Shaping an antibody against HxlR

A surface that mixes acidic and basic side chains with aromatic rings and small polar groups poses a chemical problem: where should a binder offer a charge, where a hydrogen bond, and where plain hydrocarbon? Here that surface spans helices, strands and loops of HxlR, a putative helix-turn-helix transcriptional activator from Streptococcus sobrinus. The binder is an antibody Fv with a heavy chain (HC) and a light chain (LC), each numbered sequentially. Residues without a chain label belong to the target.

The target sequence is: MVENSCPVKLTLSLISSKWKVLIIHELLSGKKRYGQLERTLSPITKKVLSENLRELETGSLIGRTVYPTKPVKVEYYLTDLGFSLEPILNAMSDWGEAYKRINEG

The starting antibody is: VH: EVQLVESGGGLVQPGGSLRLSCAASGFTLDDYIIHWVRQAPGKGLEWVARIMPVFGSTRYADSVKGRFTISADTSKNTAYLQMNSLRAEDTAVYYCARSKLLPTVPGSTFEYWGQGTLVTVSS VL: DIQMTQSPSSLSASVGDRVTITCRASQDFSFRGINSLAWYQQKPGKAPKLLIYWADKLQSGVPSRFSGSGSGTDFTLTISSLQPEDFATYYCQQGQELPYTFGQGTKVEIK

The predicted pose of the binder on its target:
């Protein structure tokens, strides 16, 4: 694999949309069904949500579990690799909180 | 040769604290996931915690969350489990174990285990 | 949490017998066609030893009489010709989804 000249770009290639970061953040608290993610991340469209979920799965950051129930139940969860992003998300949140305070004052 | 050696177990009163060590040799901790898995006397295996040292990422079983802290010192190639607010149900042999850090197959199997260290929580 | 249930809880067999132990998950946990399902052997007073990973892959240094099979929710460990040194307790384990979980164990005794 040809190495990226900037490791930050590599990380961004895995989580390159605000929706991906928000989905990962939501799944830190546990598994969620599609409808739960859609409601929490409103006004996300079904198309955009589905595209972001597929891309996160391709990057091995999330998985999904299909239950053989009636109706069929599908839940999304973070893989262990997906959980390893939590320190980054916390740093982003801390920085955003500080930025908000600076701009209010 | 890959080797994991636990130490620091012993007898402690309920509410007490204890720190376990897992000294690794034959590999670099940063390249792997390090786990603690425990086994109460005569019982099965229970996963307790894991650390990915390279990412500074930790995860815990619900039964120990808030009481136990897993950490690593990569300069000593050693992982630690700080156990606080110990309870009788924490009595077990504590194993440290290694799993591969693979982005394309992100699941964990415990390929190497230490021999364990006994923690007894009793008044 | 994914619950892992082993069957039987114990068994007795003779040297040379084929032994089969099953493990059932409460839900399918495959990822890209791979189940992160492992089998461990544990002898009294010893740490567990990995036998099988990814449901059907034999760990290096493990005798070829051990094999794994299965997918989805149902998995099997087979010992094709039981040897005296195979007296042990066997555990299955899913490593796909936190928290990682083990079956309750199957004790294998030789008649």
């Amino acid at each position: 694999m040809v190495e990226n000249s900037c490791p930050v770009k590599l990380t961004l290639s895995l989580i390159s949309s605000k929706w991906k970061v928000l989905i990962i953040h939501e799944l830190l608290s546990g598994k969620k069904r599609y409808g739960q993610l859609e409601r929490t991340l409103s006004p996300i469209t079904k198309k955009v949500l589905s595209e972001n979920l597929r891309e996160l799965e391709t990057g091995s950051l999330i998985g999904r579990t299909v239950y053989p129930t009636k109706p069929v139940k599908v839940e999304y969860y973070l893989t262990d690799l997906g959980f390893s992003l939590e320190p980054i998300l916390n740093a982003m949140s801390d920085w955003g909180e500080a930025y908000k305070r600076i701009n209010e004052g | 040769e890959v080797q994991l050696v636990e130490s620091g177990g012993g007898l402690v009163q309920p509410g007490g604290s204890l720190r376990l060590s897992c000294a690794a040799s034959g590999f670099t901790l940063d390249d792997y996931i390090i786990h603690w898995v425990r086994q109460a006397p005569g019982k099965g295996l229970e996963w307790v915690a894991r650390i990915m040292p390279v990412f500074g990422s930790t995860r815990y079983a619900d039964s120990v969350k808030g009481r136990f802290t897993i950490s690593a010192d990569t300069s000593k190639n050693t992982a630690y489990l700080q156990m606080n607010s110990l309870r009788a149900e924490d009595t077990a042999v504590y194993y440290c174990a290694r799993s591969k850090l693979l982005p394309t197959v992100p699941g964990s199997t415990f390929e190497y285990w230490g021999q364990g260290t006994l923690v007894t929580v009793s008044s | 949490d994914i619950q892992m249930t082993q069957s039987p809880s114990s068994l007795s067999a003779s040297v040379g017998d084929r032994v089969t132990i099953t493990c059932r998950a409460s839900q399918d946990f495959s990822f890209r066609g791979i189940n992160s399902l492992a089998w461990y052997q544990q002898k009294p007073g010893k740490a567990p030893k990995l036998l099988i990973y990814w449901a059907d892959k034999l760990q290096s240094g493990v005798p070829s009489r051990f094999s794994g099979s299965g997918s989805g929710t149902d998995f099997t460990l087979t010992i094709s010709s039981l040897q005296p040194e195979d007296f042990a307790t066997y555990y299955c384990q899913q490593g796909q989804e936190l928290p990682y979980t083990f079956g309750q164990g199957t004790k294998v005794e030789i008649k």

Every structure and every effect on binding described here is computed, not measured. Each mutant is built on, and compared with, the best design so far, called the working design.

HC F55, in CDR-H2, rests against S84 on a target helix. Does HC F55->Y bring stronger predicted binding? No, it roughly matches the working design and is not kept. Tyrosine still lies against S84, while the backbone hydrogen bond from HC P103 to S60 disappears. The ring apparently does the same job with or without a hydroxyl.

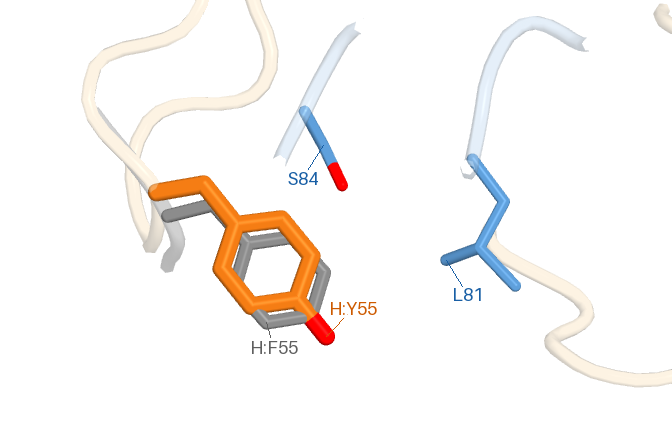
HC F55->Y near target L81 and S84, with the old side chain gray, the new one orange and target residues blue. In every panel, a dashed line is a polar contact in that particular model; the text follows the consensus of the predictions, so the two can differ.

Up, down, or flat: where does predicted binding go when HC F55->S removes the ring that meets S84? Far down. The mutant cannot be placed reliably on the target, so its contacts are unknown. Serine is probably too small and polar to cover the helix surface.

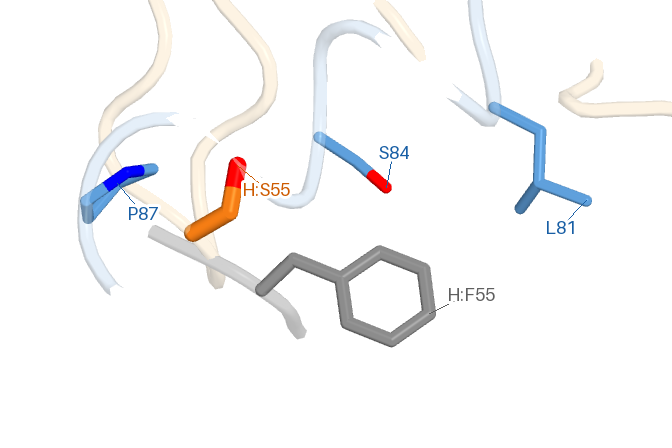
HC F55->S with target L81, S84 and P87.

HC R59, also in CDR-H2, leans on F83 and forms a salt bridge with E86. Should HC R59->Q be avoided? Yes, predicted binding drops sharply, and no dependable complex emerges. Glutamine is polar but shorter and uncharged, so the likely cost is the pairing with E86.

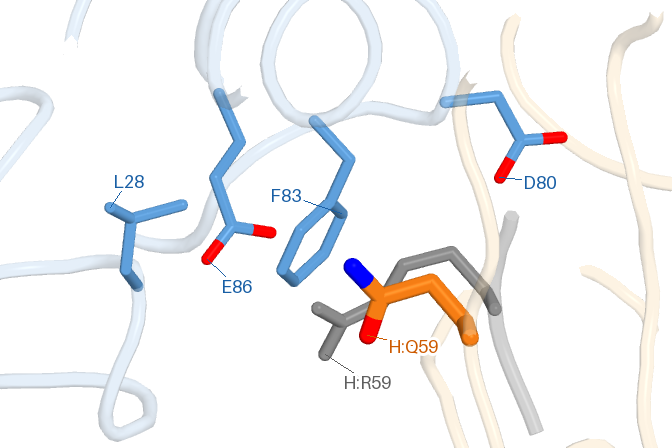
HC R59->Q with target L28, D80, F83 and E86.

LC F31, in CDR-L1, lies over S60 and G63. Would LC F31->Q be expected to help or hurt the interaction? It hurts badly, leaving the binding arrangement uncertain. Glycine has no side chain and can let a flat ring approach the backbone closely, a fit that a flexible amide may not reproduce.

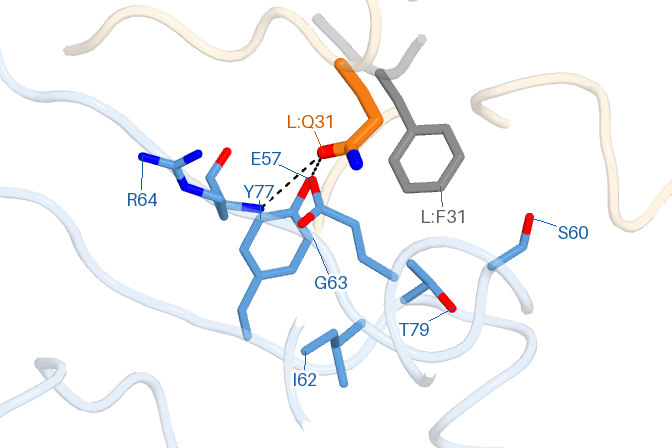
LC F31->Q with target E57, S60, I62, G63, R64, Y77 and T79.

Does LC F31->S, which puts a small hydroxyl in place of the ring over S60 and G63, strengthen modelled binding? No, it weakens greatly, again without a trustworthy structure. Serine could in principle hydrogen-bond to S60, but it presumably leaves most of the patch uncovered.

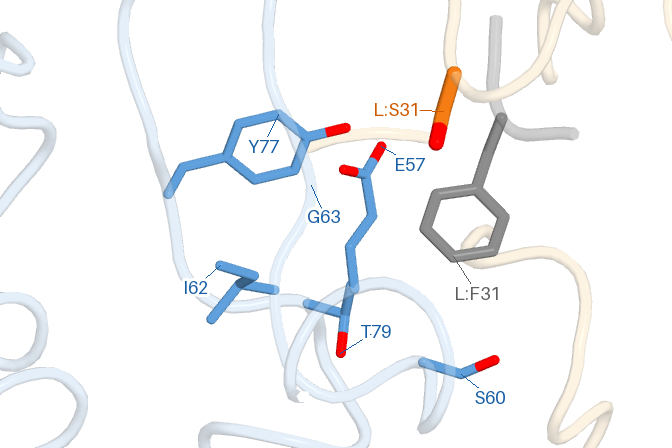
LC F31->S with target E57, S60, I62, G63, Y77 and T79.

LC E97, in CDR-L3, touches K31 and Y77 and makes a salt bridge with that lysine. Is predicted binding up, down, or flat after LC E97->I? Up by a large margin, and this mutant becomes the working design. Isoleucine gives up K31 and keeps the contact with Y77. A hydrocarbon probably suits the tyrosine ring better than a carboxylate, whose salt bridge may not repay the cost of shedding water.

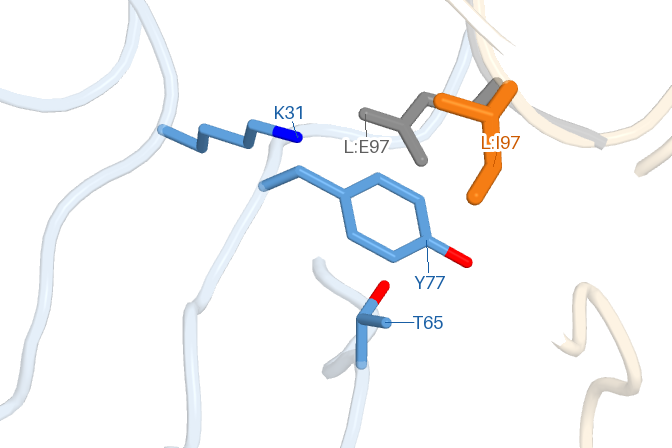
LC E97->I with target K31, T65 and Y77.

HC S57, in CDR-H2, sits against S84. Is HC S57->V a mutation to avoid? Yes, computed binding falls steeply. Valine touches both S84 and P87, and new contacts appear elsewhere, including a hydrogen bond from HC S108 to D80. However, HC R50 loses its snug fit against D80, as does LC R32 against T58. The branched side chain may nudge the antibody out of position, so extra contacts need not mean a better fit.

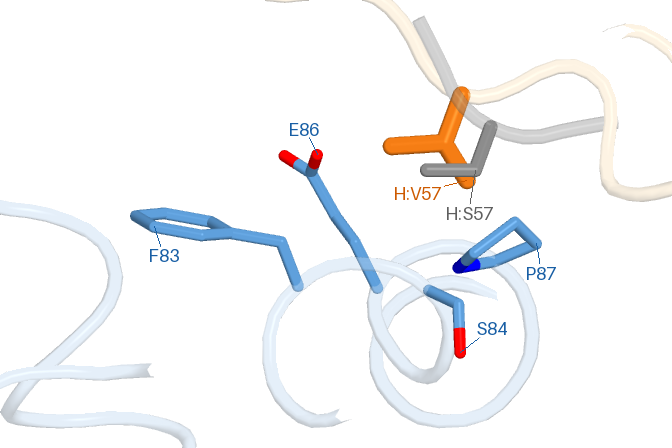
HC S57->V with target F83, S84, E86 and P87.

LC S36, in CDR-L1, makes no lasting contact with the target. Would LC S36->N help or hurt predicted binding? It plainly helps, and it joins LC I97 in the working design. Asparagine makes no lasting contact either, but the backbone of HC T104 gains a hydrogen bond to S60. An indirect effect on loop shape is possible, though the contacts do not establish the cause.

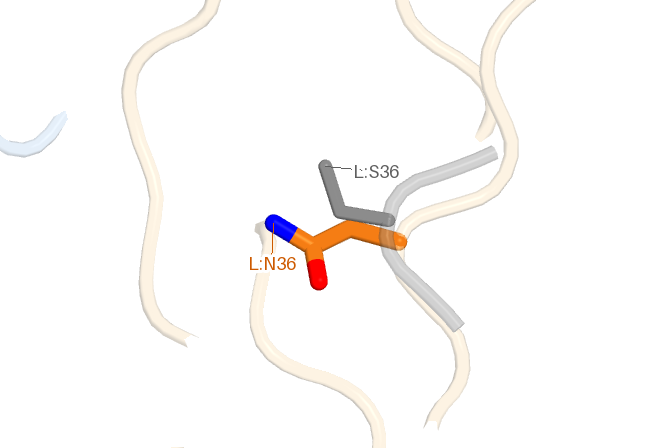
LC S36->N, with no target residue close enough to be drawn.

LC I97 now rests on Y77. Does LC I97->R improve predicted binding? No, it weakens. Arginine keeps Y77 and hydrogen-bonds to T65, but it brings a positive charge close to K31. LC Q27 also loses its hydrogen bond to T65 and its packing against Y67. Repulsion and this disturbance probably outweigh the gains, which include new contacts with D80 and L81 elsewhere.

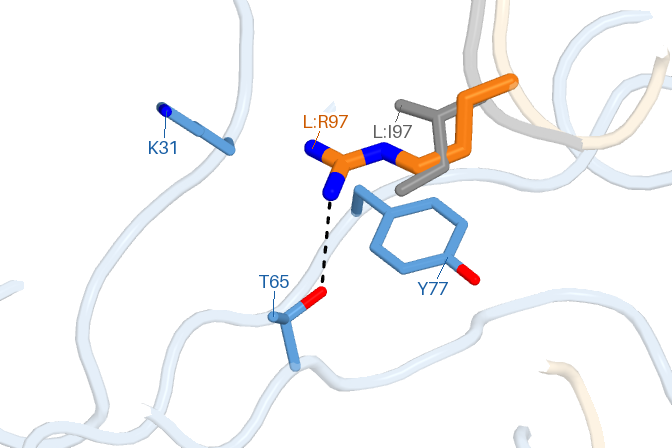
LC I97->R with target K31, T65 and Y77.

HC G56, in CDR-H2, only grazes P87. Up, down, or flat for computed binding after HC G56->D? Flat, so the working design stands. Aspartate likewise just brushes P87, suggesting that this position is too peripheral for the added charge to matter.

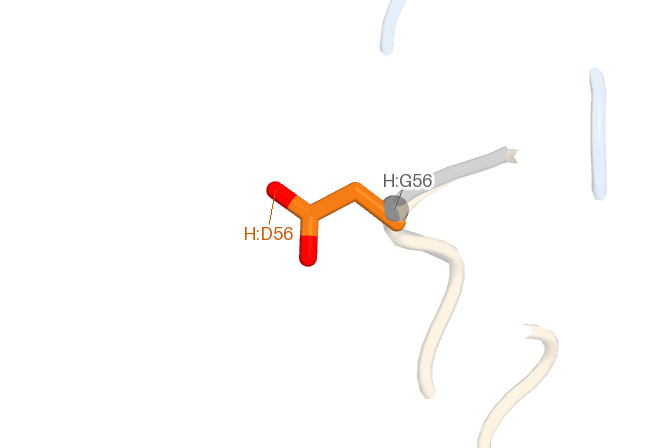
HC G56->D, with no target residue close enough to be drawn.

Should HC S57->Y, which replaces the serine beside S84 with a large ring, be avoided? Yes, predicted binding is far weaker, and the model finds no convincing placement. Together with the valine result, this suggests little spare room against the helix, although loss of the serine hydroxyl at that spot could also matter.

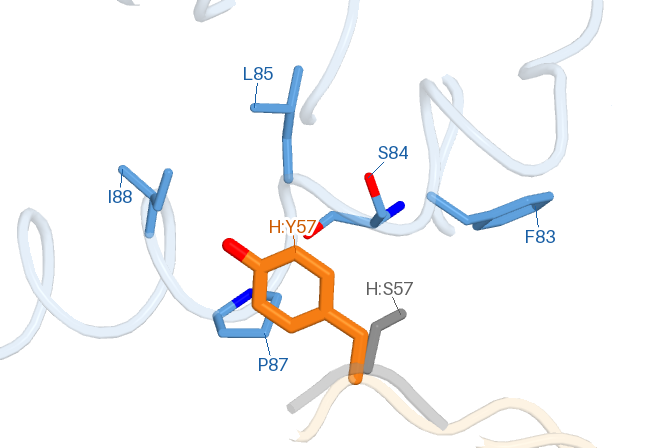
HC S57->Y, laid onto the earlier design's pose, with target F83, S84, L85, P87 and I88.

In the working design, LC F31 touches T79 as well as S60 and G63. Is LC F31->I predicted to help or hurt? It hurts greatly. Isoleucine meets Y77 instead, LC R32 loses its hold on T58, and the HC T104 hydrogen bond to S60 goes. Since polar and aliphatic replacements all fare poorly, the ring's broad, flat shape seems to matter beyond its hydrophobicity.

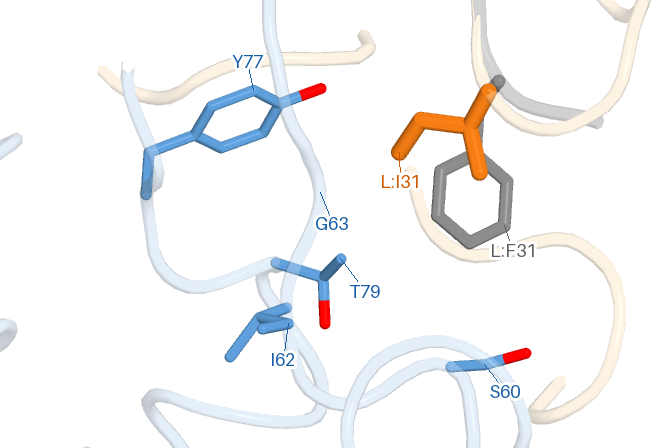
LC F31->I with target S60, I62, G63, Y77 and T79.

Does HC R59->G, removing the side chain that meets F83 and E86, yield stronger modelled binding? No, it is much weaker. Glycine holds neither residue, and HC T104 lets go of S60. New hydrogen bonds from HC S57 to the F83 backbone and from HC S108 to D80 apparently cannot compensate.

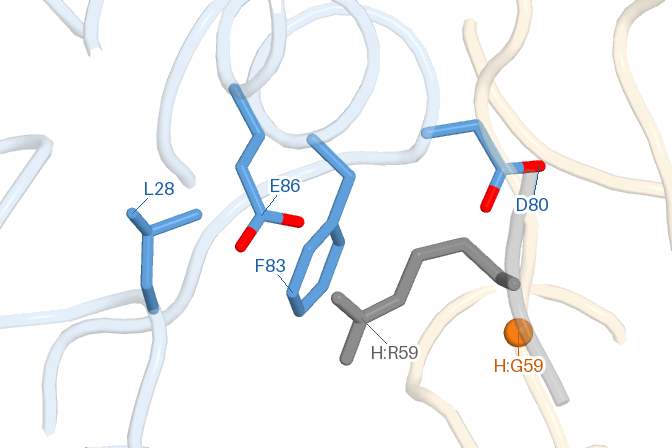
HC R59->G with target L28, D80, F83 and E86.

HC R59->L offers hydrocarbon where arginine contacts F83 and pairs with E86. Does predicted binding go up, down, or stay flat? It goes far down. Leucine retains F83 but has no charge for E86, and the CDR-H3 contacts of HC T104 and HC P106 with S60 are lost. Every replacement tried here lacks the positive charge, which points to the salt bridge as important.

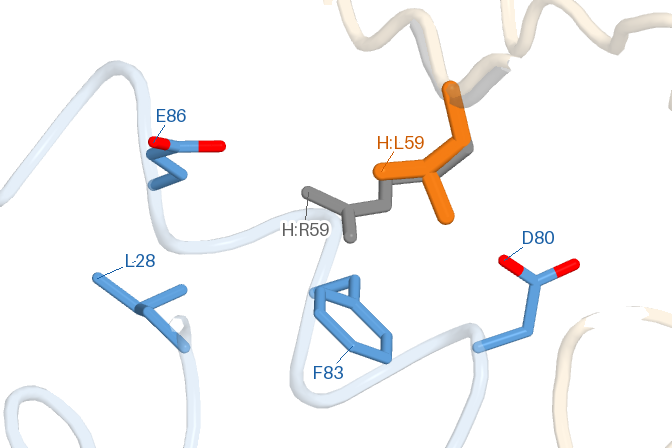
HC R59->L with target L28, D80, F83 and E86.

Should HC F55->V, trading the ring on S84 for a compact hydrocarbon, be avoided? Yes, predicted binding declines, though less severely than it did with serine in the earlier design. Valine only skims S84 and P87, and the hydrogen bonds from HC T104 to S60 and LC Q27 to T65 vanish. It probably supplies some nonpolar cover but lacks a ring's reach.

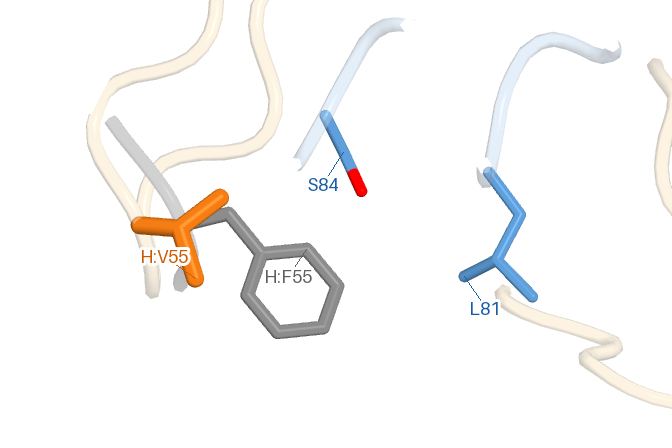
HC F55->V with target L81 and S84.

The best design overall carries LC E97->I and LC S36->N. Its predicted binding is far better than the start's, although the modelled interface is only moderately certain.

Its sequence is: VH: EVQLVESGGGLVQPGGSLRLSCAASGFTLDDYIIHWVRQAPGKGLEWVARIMPVFGSTRYADSVKGRFTISADTSKNTAYLQMNSLRAEDTAVYYCARSKLLPTVPGSTFEYWGQGTLVTVSS VL: DIQMTQSPSSLSASVGDRVTITCRASQDFSFRGINNLAWYQQKPGKAPKLLIYWADKLQSGVPSRFSGSGSGTDFTLTISSLQPEDFATYYCQQGQILPYTFGQGTKVEIK

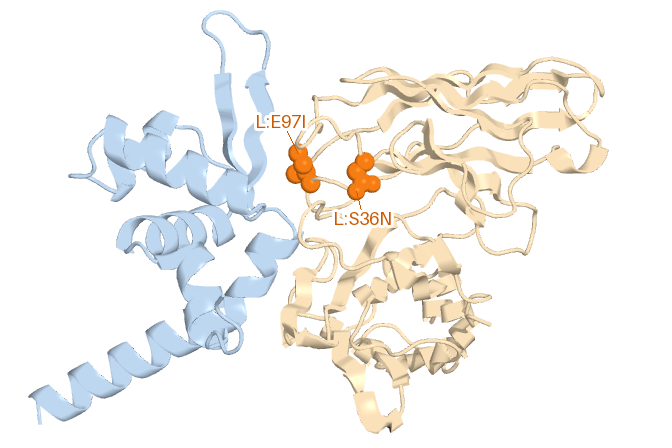
The whole final complex, with the target pale blue, the binder pale orange and side chains that differ from the start as orange spheres.

Along the target helix bearing F83, S84 and E86, the predictions favor an aromatic ring at HC 55, a small serine at HC 57 and arginine at HC 59. Elsewhere they favor phenylalanine at LC 31 over S60, G63 and T79, uncharged isoleucine at LC 97 against Y77, and asparagine at LC 36, which seems to act indirectly. Other modelled contacts remain untested by mutation, including HC R50 and LC Y100 with D80, LC R32 with E57, T58 and S60, LC Q27 with T65 and Y67, and LC L98 with F83. The predictions argue against removing either ring, enlarging HC 57, neutralizing HC 59, or putting either charge at LC 97.